Side-chain choices for a nanobody against a bacterial NifU domain

A tyrosine sits in a short loop between two helices of the target, with a lysine beside it and an arginine a little further along. The target is a bacterial NIF system FeS cluster assembly NifU N-terminal domain-containing protein, and the binder is a 116-residue nanobody.

Target sequence: MYQQLIIDHNKNPRNFCKLENASHSADGYNPLCGDEITVSFIEKDSIIENIAFMGSGCAISKASASIMTSTLKGMKVEDAKALFEKFHTLATTGESTNDMGKLSVLAGVHKYPARVKCATLAWHTFQGALNNSQEIIKTE

Starting nanobody: EVQLVESGGGLVQPGRSLTLSCAASGFTLSDANVGWYRQAPGKQRELVAAIAGKYPNYADSVKGRFTISRDNAKNSIYLQMNSLRPEDTALYYCAAFDWASVSDYWGQGTQVTVSS

In silico complex, binder last:
Amino acid sequence: MYQQLIIDHNKNPRNFCKLENASHSADGYNPLCGDEITVSFIEKDSIIENIAFMGSGCAISKASASIMTSTLKGMKVEDAKALFEKFHTLATTGESTNDMGKLSVLAGVHKYPARVKCATLAWHTFQGALNNSQEIIKTE
Amino acid sequence: EVQLVESGGGLVQPGRSLTLSCAASGFTLSDANVGWYRQAPGKQRELVAAIAGKYPNYADSVKGRFTISRDNAKNSIYLQMNSLRPEDTALYYCAAFDWASVSDYWGQGTQVTVSS
């Protein structure tokens, strides 16, 4: 059953916890909305074995992070990178493919440039976590 | 001010059809995530149908009988309800998530009663 995923993931965020012994972590910040998140995950044999996020922010940033972590758990890192490219296109142009699943609920954001930053923060932060960046990831 | 106003509810016989309407004011529905929810007496509110992006989605109990649609020119969404059954009796709510305000909005509901 397909719910209003923005509302559901904002009120009941998935993977919203501190991840013990994470192999990768990064912090992200959206200066326009003041959204702050940390994305952390455990990678083994190029698989995202577990992934989580913490932080505060608007409904869009929390929902995006909740859907992202639910989608990426168990995925190969290379497939996650490819999915981020597709998501970025969806968030910036509204174009989606059949394999976007629950991520397609974020397609409407493309008409609201400031909200695109909210929707993409978690994904940019994930990319920073892949590189174990010590810098705060910003969505500019 | 933002408002969602439902209409089209009423008393109908089983097997008949009814169209619910929801008109929005104070914001634009064209890119909003929108949906219809219902709450029967003594039950929790449940999703009936939704549009997110381009794609409609339906509860299993109404699939094939109900159709959600959006008319951007009228800033409205609709629920076409065919082959109505007594178990479809509920208060039907329109809901929308507005990207600009980052807010969800709900109507007051319109009653649908399916009874002989």

All the structures here are predictions, and the effects on binding are computed from their interfaces rather than measured. Numbering is sequential along each chain and follows no antibody scheme. Each design is compared with the parent sequence, meaning the best one up to that point.

N33D changes a CDR1 asparagine that hydrogen-bonds through its backbone to target Gln4 and through its side chain to the backbone of target Val105. It would seem that N33D leaves predicted affinity far lower. No reliable binding mode emerges. Aspartate cannot donate a side-chain hydrogen bond as asparagine does, and it may put a negative charge against a backbone carbonyl.

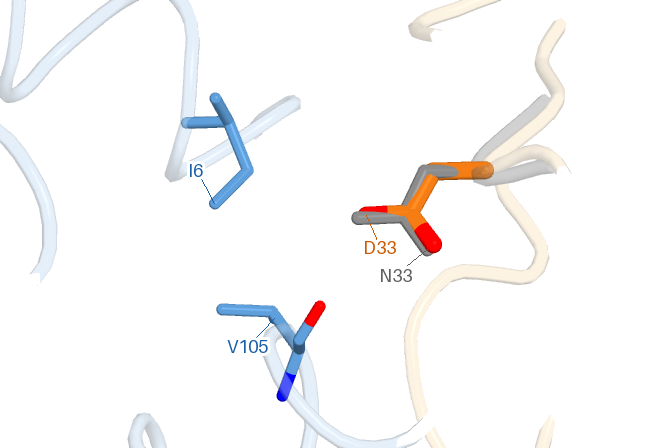
N33D laid onto the parent's pose near target Ile6 and Val105, with the old side chain gray, the new one orange and target residues blue. Each close-up shows one of several predicted models, with close polar atoms joined by dashes; some don't hold up in repeat predictions, and the text doesn't count them.

V102I enlarges a CDR3 valine that rests against target Ala59, Ile60 and Arg115. Here V102I keeps computed binding about steady, and the valine stays. Isoleucine still meets Ile60 and Arg115 but loses Ala59, and some contacts elsewhere drop out, including the backbone hydrogen bond from binder Ala100 to Arg115. The extra carbon seems tolerated without being useful.

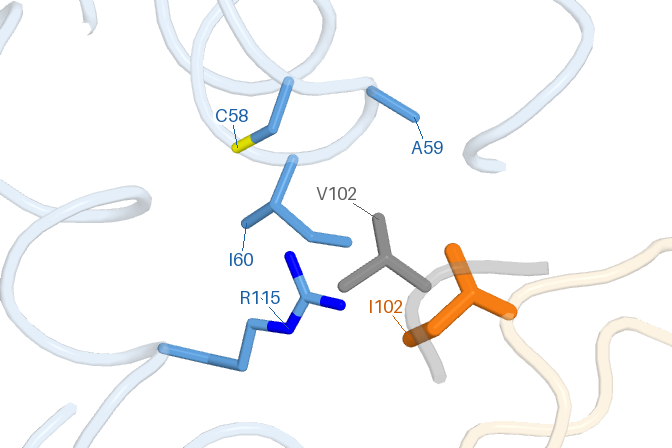
V102I beside target Cys58, Ala59, Ile60 and Arg115.

A95Y and W99I come together in CDR3. Ala95 only grazes target Gln4, while Trp99 lies across a largely hydrophobic target patch of Ile6, Ile60, Val105, Leu106, Gly108, Val109 and Tyr112. Here's my read on the pair: probably a loss in predicted affinity. The nanobody can no longer be placed with confidence. Isoleucine may cover the patch poorly, or the tyrosine may crowd its surroundings, and this design cannot separate the two.

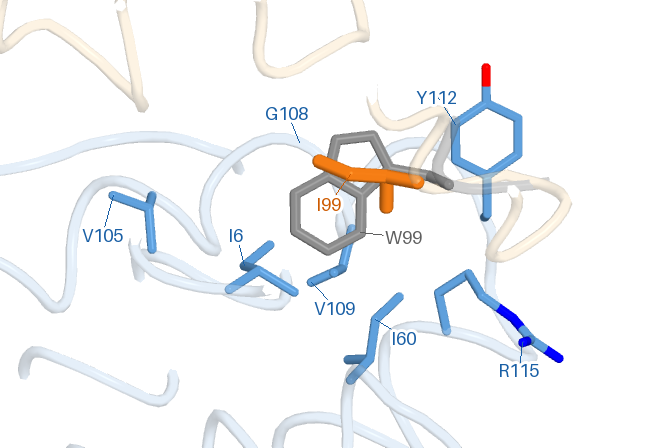
W99I among target Ile6, Ile60, Val105, Val109 and Tyr112.

F97I replaces the CDR3 phenylalanine that leans on target Ile6. It would seem that F97I leaves modelled affinity much lower. There is no dependable complex to inspect, but since isoleucine is also hydrophobic, I suspect the ring's reach and flat shape matter.

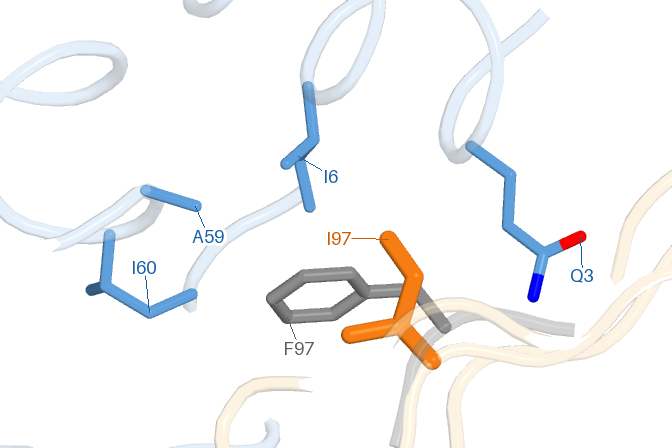
F97I with target Gln3, Ile6, Ala59 and Ile60.

W99F puts a smaller aromatic in place of the tryptophan on the target's hydrophobic patch. Here W99F raises predicted binding, and it joins the parent sequence. Phe99 keeps target Ile6, Leu106, Gly108, Val109 and Tyr112, gives up Ile60 and Val105, and hydrogen-bonds through its backbone to Arg115. Binder Asn33 and Tyr37 now engage target Gln3, and binder Trp106 reaches Gln4, although binder Asp31 loses its salt bridge to target Lys111. The smaller ring may let the nanobody settle better against the target's N-terminus.

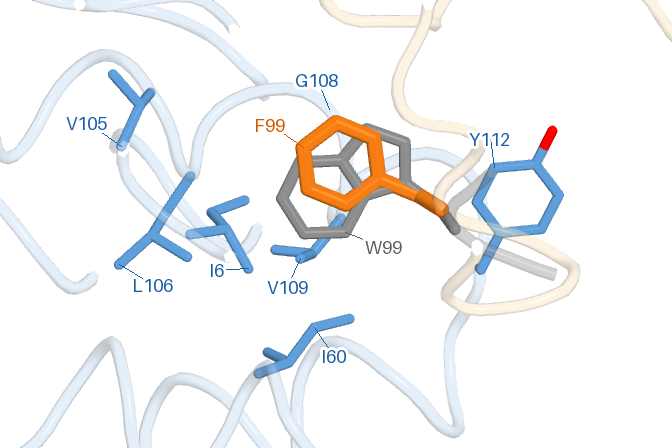
W99F among target Ile6, Leu106, Gly108, Val109 and Tyr112.

A52M and A100M lengthen two alanines. Ala52 in CDR2 touches target Tyr2 and Val105, while Ala100 in CDR3 touches Tyr112 and bonds through its backbone to Arg115. My read on these mutations is a probable loss in computed affinity. Met100 keeps its partners and Met52 retains only Val105. Binder Asp31 gains contacts with target Lys111 and Tyr112, but binder Asn33 comes away from Gln3. Either methionine could be nudging the nanobody off the N-terminal segment.

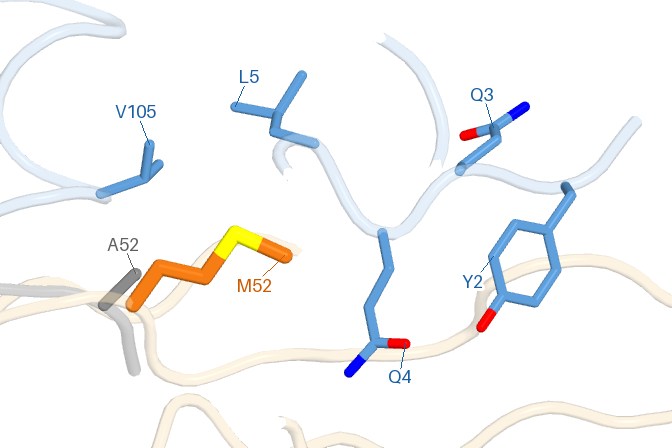
A52M near target Tyr2, Gln3 and Val105.

F97Y adds a hydroxyl to the CDR3 ring that now contacts both Ile6 and Ile7 of the target. It would seem that F97Y leaves expected affinity lower. Tyrosine keeps both isoleucines, and binder Tyr55 gains a contact with target Asn98, so the contacts don't explain the drop. One possibility is the cost of holding a hydroxyl in nonpolar surroundings.

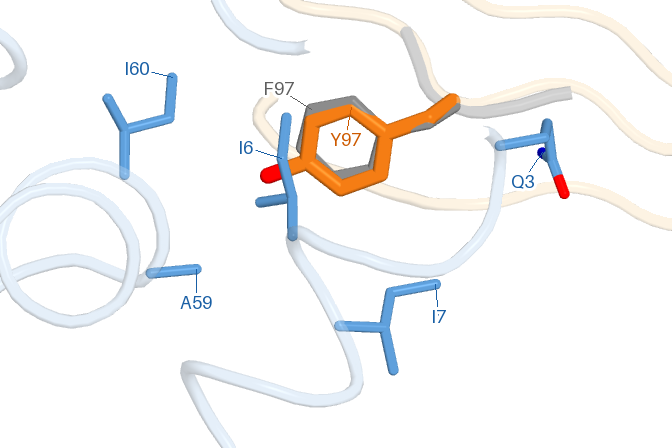
F97Y beside target Ile6, Ile7, Ala59 and Ile60.

A52T and F99Y alter the CDR2 alanine next to target Tyr2 and Val105 and the CDR3 ring on the hydrophobic patch. Here the pair lowers modelled binding. Thr52 keeps the same neighbours, while Tyr99 loses target Leu106 and hydrogen-bonds to the Val105 backbone. Binder Asn33 also gains a backbone hydrogen bond to target Gln3. The new bonds may not repay the cost of taking hydroxyls out of water, though neither mutation can be blamed alone.

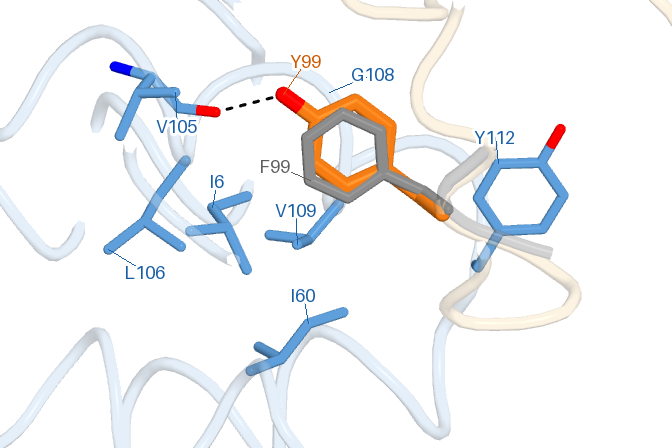
F99Y among target Ile6, Val105, Leu106, Val109 and Tyr112.

V34K and F97I change a CDR1 valine that just brushes target Gln3 and the phenylalanine on target Ile6 and Ile7. Here's my read on this combination: probably a large loss in predicted affinity. No convincing bound arrangement appears. F97I alone did similar damage in the starting sequence, so it may be enough here, and the lysine's share is unknown.

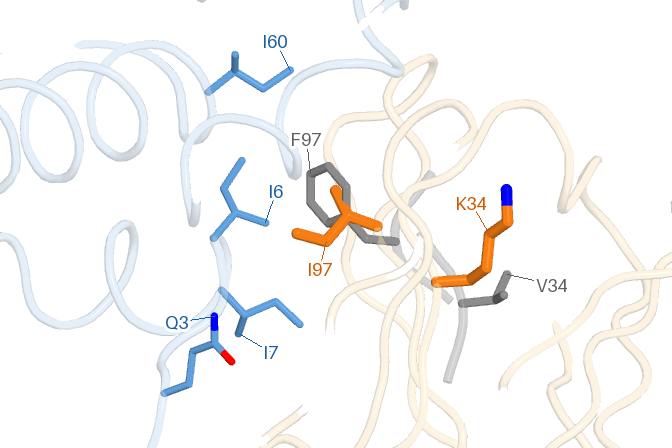
F97I and V34K with target Gln3, Ile6, Ile7 and Ile60.

D31S and F97R replace the CDR1 aspartate lying against target Lys111 and that same phenylalanine on Ile6 and Ile7. It would seem that together they leave computed affinity far lower. The nanobody's placement becomes uncertain. A charged arginine facing isoleucines is the obvious suspect, but removing an acid beside the lysine could contribute.

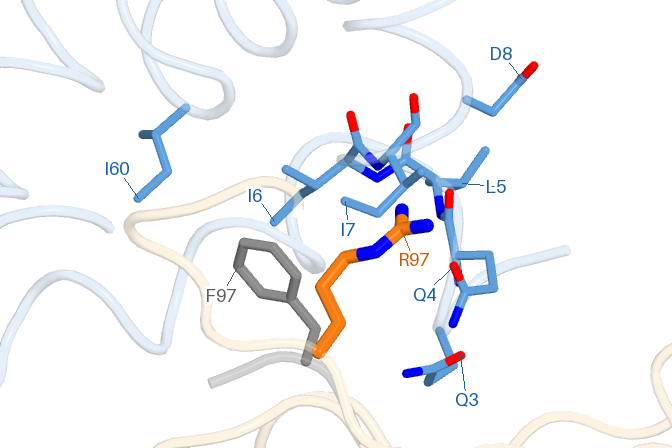
F97R laid onto the parent's pose near target Ile6, Ile7, Asp8 and Ile60.

D98L swaps out a CDR3 aspartate that has only glancing contact with target Tyr112. Here D98L sharply lowers predicted binding. It yields no trustworthy complex, and so small a contact doesn't account for that. The aspartate sits between binder Phe97 and Phe99 and may help shape the loop that presents them.

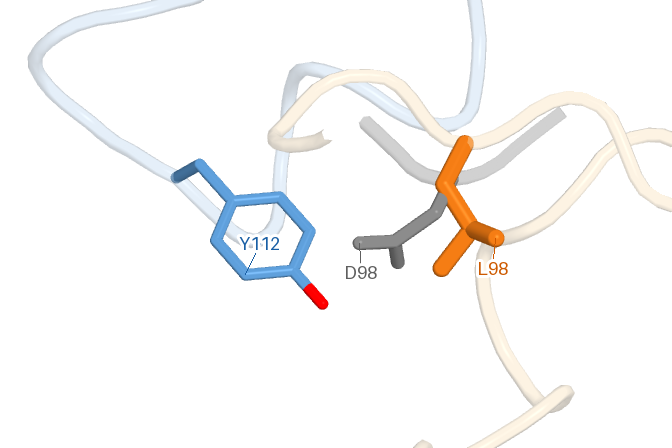
D98L laid onto the parent's pose beside target Tyr112.

G35Y puts a ring on a CDR1 glycine that scarcely reaches target Gln3. My read on G35Y is probably no real difference in modelled affinity, so the glycine stays. The nanobody shifts, and the tyrosine only skims target Leu5. Binder Asp31 gains a salt bridge to target Lys111 and contacts with Tyr112, while binder Asn33 and Tyr37 lose contacts with Gln3. These changes may roughly cancel.

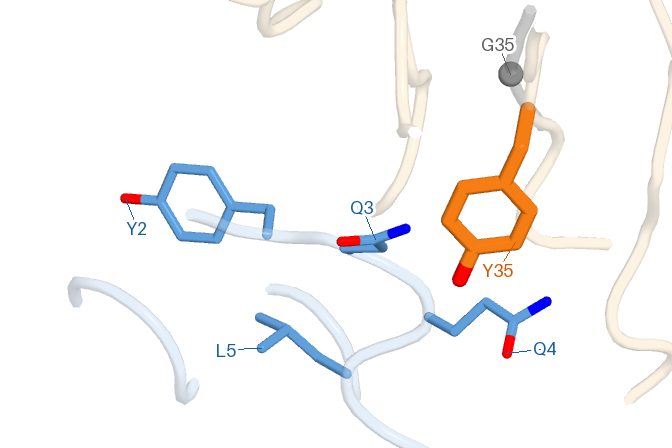
G35Y near target Tyr2, Gln3, Gln4 and Leu5.

F99R replaces the CDR3 ring that covers target Ile6, Leu106, Gly108, Val109 and Tyr112. It would seem that F99R leaves expected affinity much lower. No credible binding geometry remains. Arginine probably suits this nonpolar patch badly, particularly with the target's positive Lys111 and Arg115 nearby.

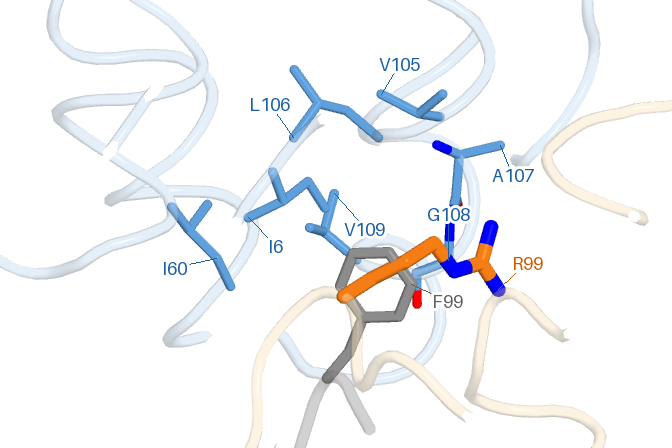
F99R laid onto the parent's pose among target Ile6, Leu106, Gly108 and Val109.

S30D and A52V change a CDR1 serine with no consistent target partner and the CDR2 alanine by target Tyr2 and Val105. Here the pair raises computed binding, and both enter the parent sequence. Asp30 forms a salt bridge with target Lys111, and neighbouring Asp31 regains its own while also touching and hydrogen-bonding to target His110. Val52 keeps the alanine's partners. Better charge pairing and a snugger hydrophobic fit are both plausible, but neither mutation is tested alone.

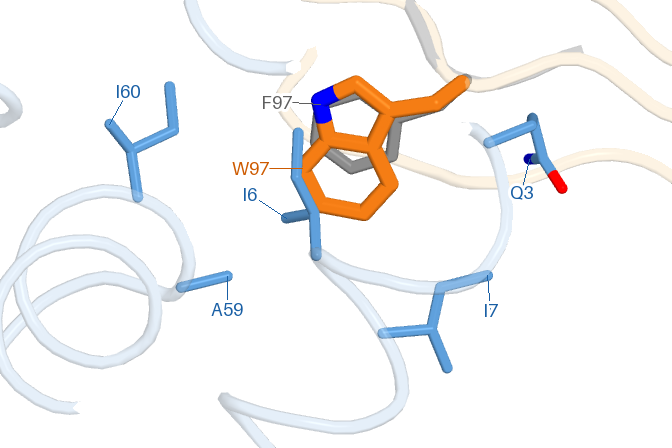
F97W beside target Ile6, Ile7, Ala59 and Ile60.

F97W, a design made before that pair and compared with the earlier parent sequence carrying only W99F, enlarges the CDR3 ring on target Ile6 and Ile7. Here's my read on F97W: probably a large loss in predicted affinity, and it is not carried forward. The complex is no longer well defined. Given the tyrosine result too, the space may hold little more than a phenyl ring.

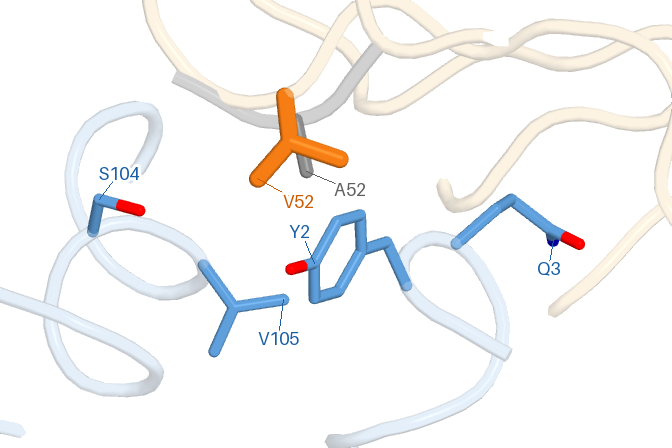
A52V near target Tyr2, Gln3, Ser104 and Val105.

D104N, made in the parent sequence with S30D, A52V and W99F, neutralizes a CDR3 aspartate that hydrogen-bonds to target Gln3 and rests on Ile7. It would seem that D104N leaves predicted affinity higher, and it is kept. Asparagine preserves both contacts. Binder Asn33 trades its packing against Gln3 for a backbone hydrogen bond and settles against target Val105, while binder Tyr37 closes in on Gln3. A neutral amide is probably easier than a charge to hold beside an isoleucine.

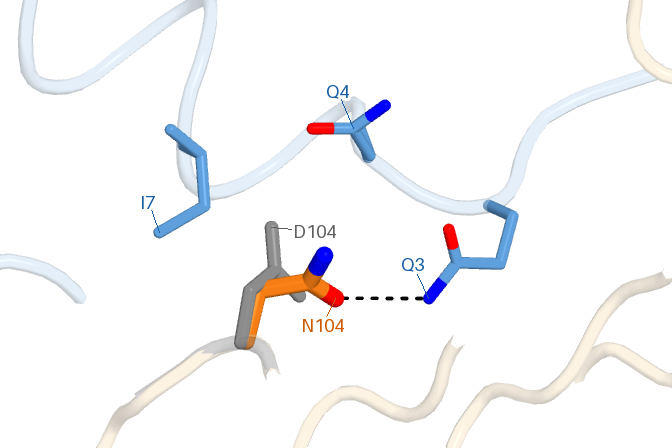
D104N with target Gln3, Gln4 and Ile7.

The best design overall carries S30D, A52V, W99F and D104N, and it is predicted to bind far better than the start, with a confidently modelled interface.

Final sequence: EVQLVESGGGLVQPGRSLTLSCAASGFTLDDANVGWYRQAPGKQRELVAAIVGKYPNYADSVKGRFTISRDNAKNSIYLQMNSLRPEDTALYYCAAFDFASVSNYWGQGTQVTVSS

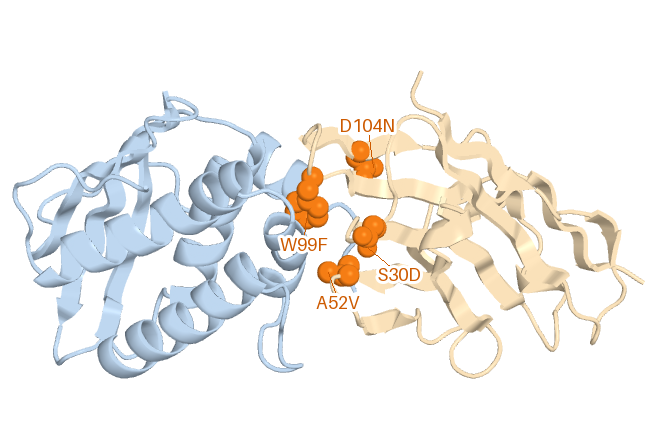
The whole final complex, with the target pale blue, the binder pale orange and the side chains that differ from the start as orange spheres.

Against this target, the predictions favor a hydrophobic CDR3 centre, with Phe97 on target Ile6 and Ile7 and Phe99 on Ile6, Leu106, Gly108, Val109 and Tyr112. Phenylalanine is preferred over every alternative tried at either position, though isoleucine and tyrosine at 99 appear only alongside other mutations. Binder Asp98 is worth keeping despite its slight contact, and position 102 accepts valine or isoleucine against target Ile60 and Arg115.

Around that centre, the favored design has acids at binder positions 30 and 31 facing target Lys111 and His110, neutral amides at 33 and 104 near target Gln3, and a compact valine at 52 against target Ser104 and Val105. Framework Tyr37, Leu47 and Trp106 hold the target's N-terminal segment. The predictions argue against an acid at 33, leucine at 98, methionines at 52 and 100 together, and charge, hydroxyls or larger rings at 97 and 99.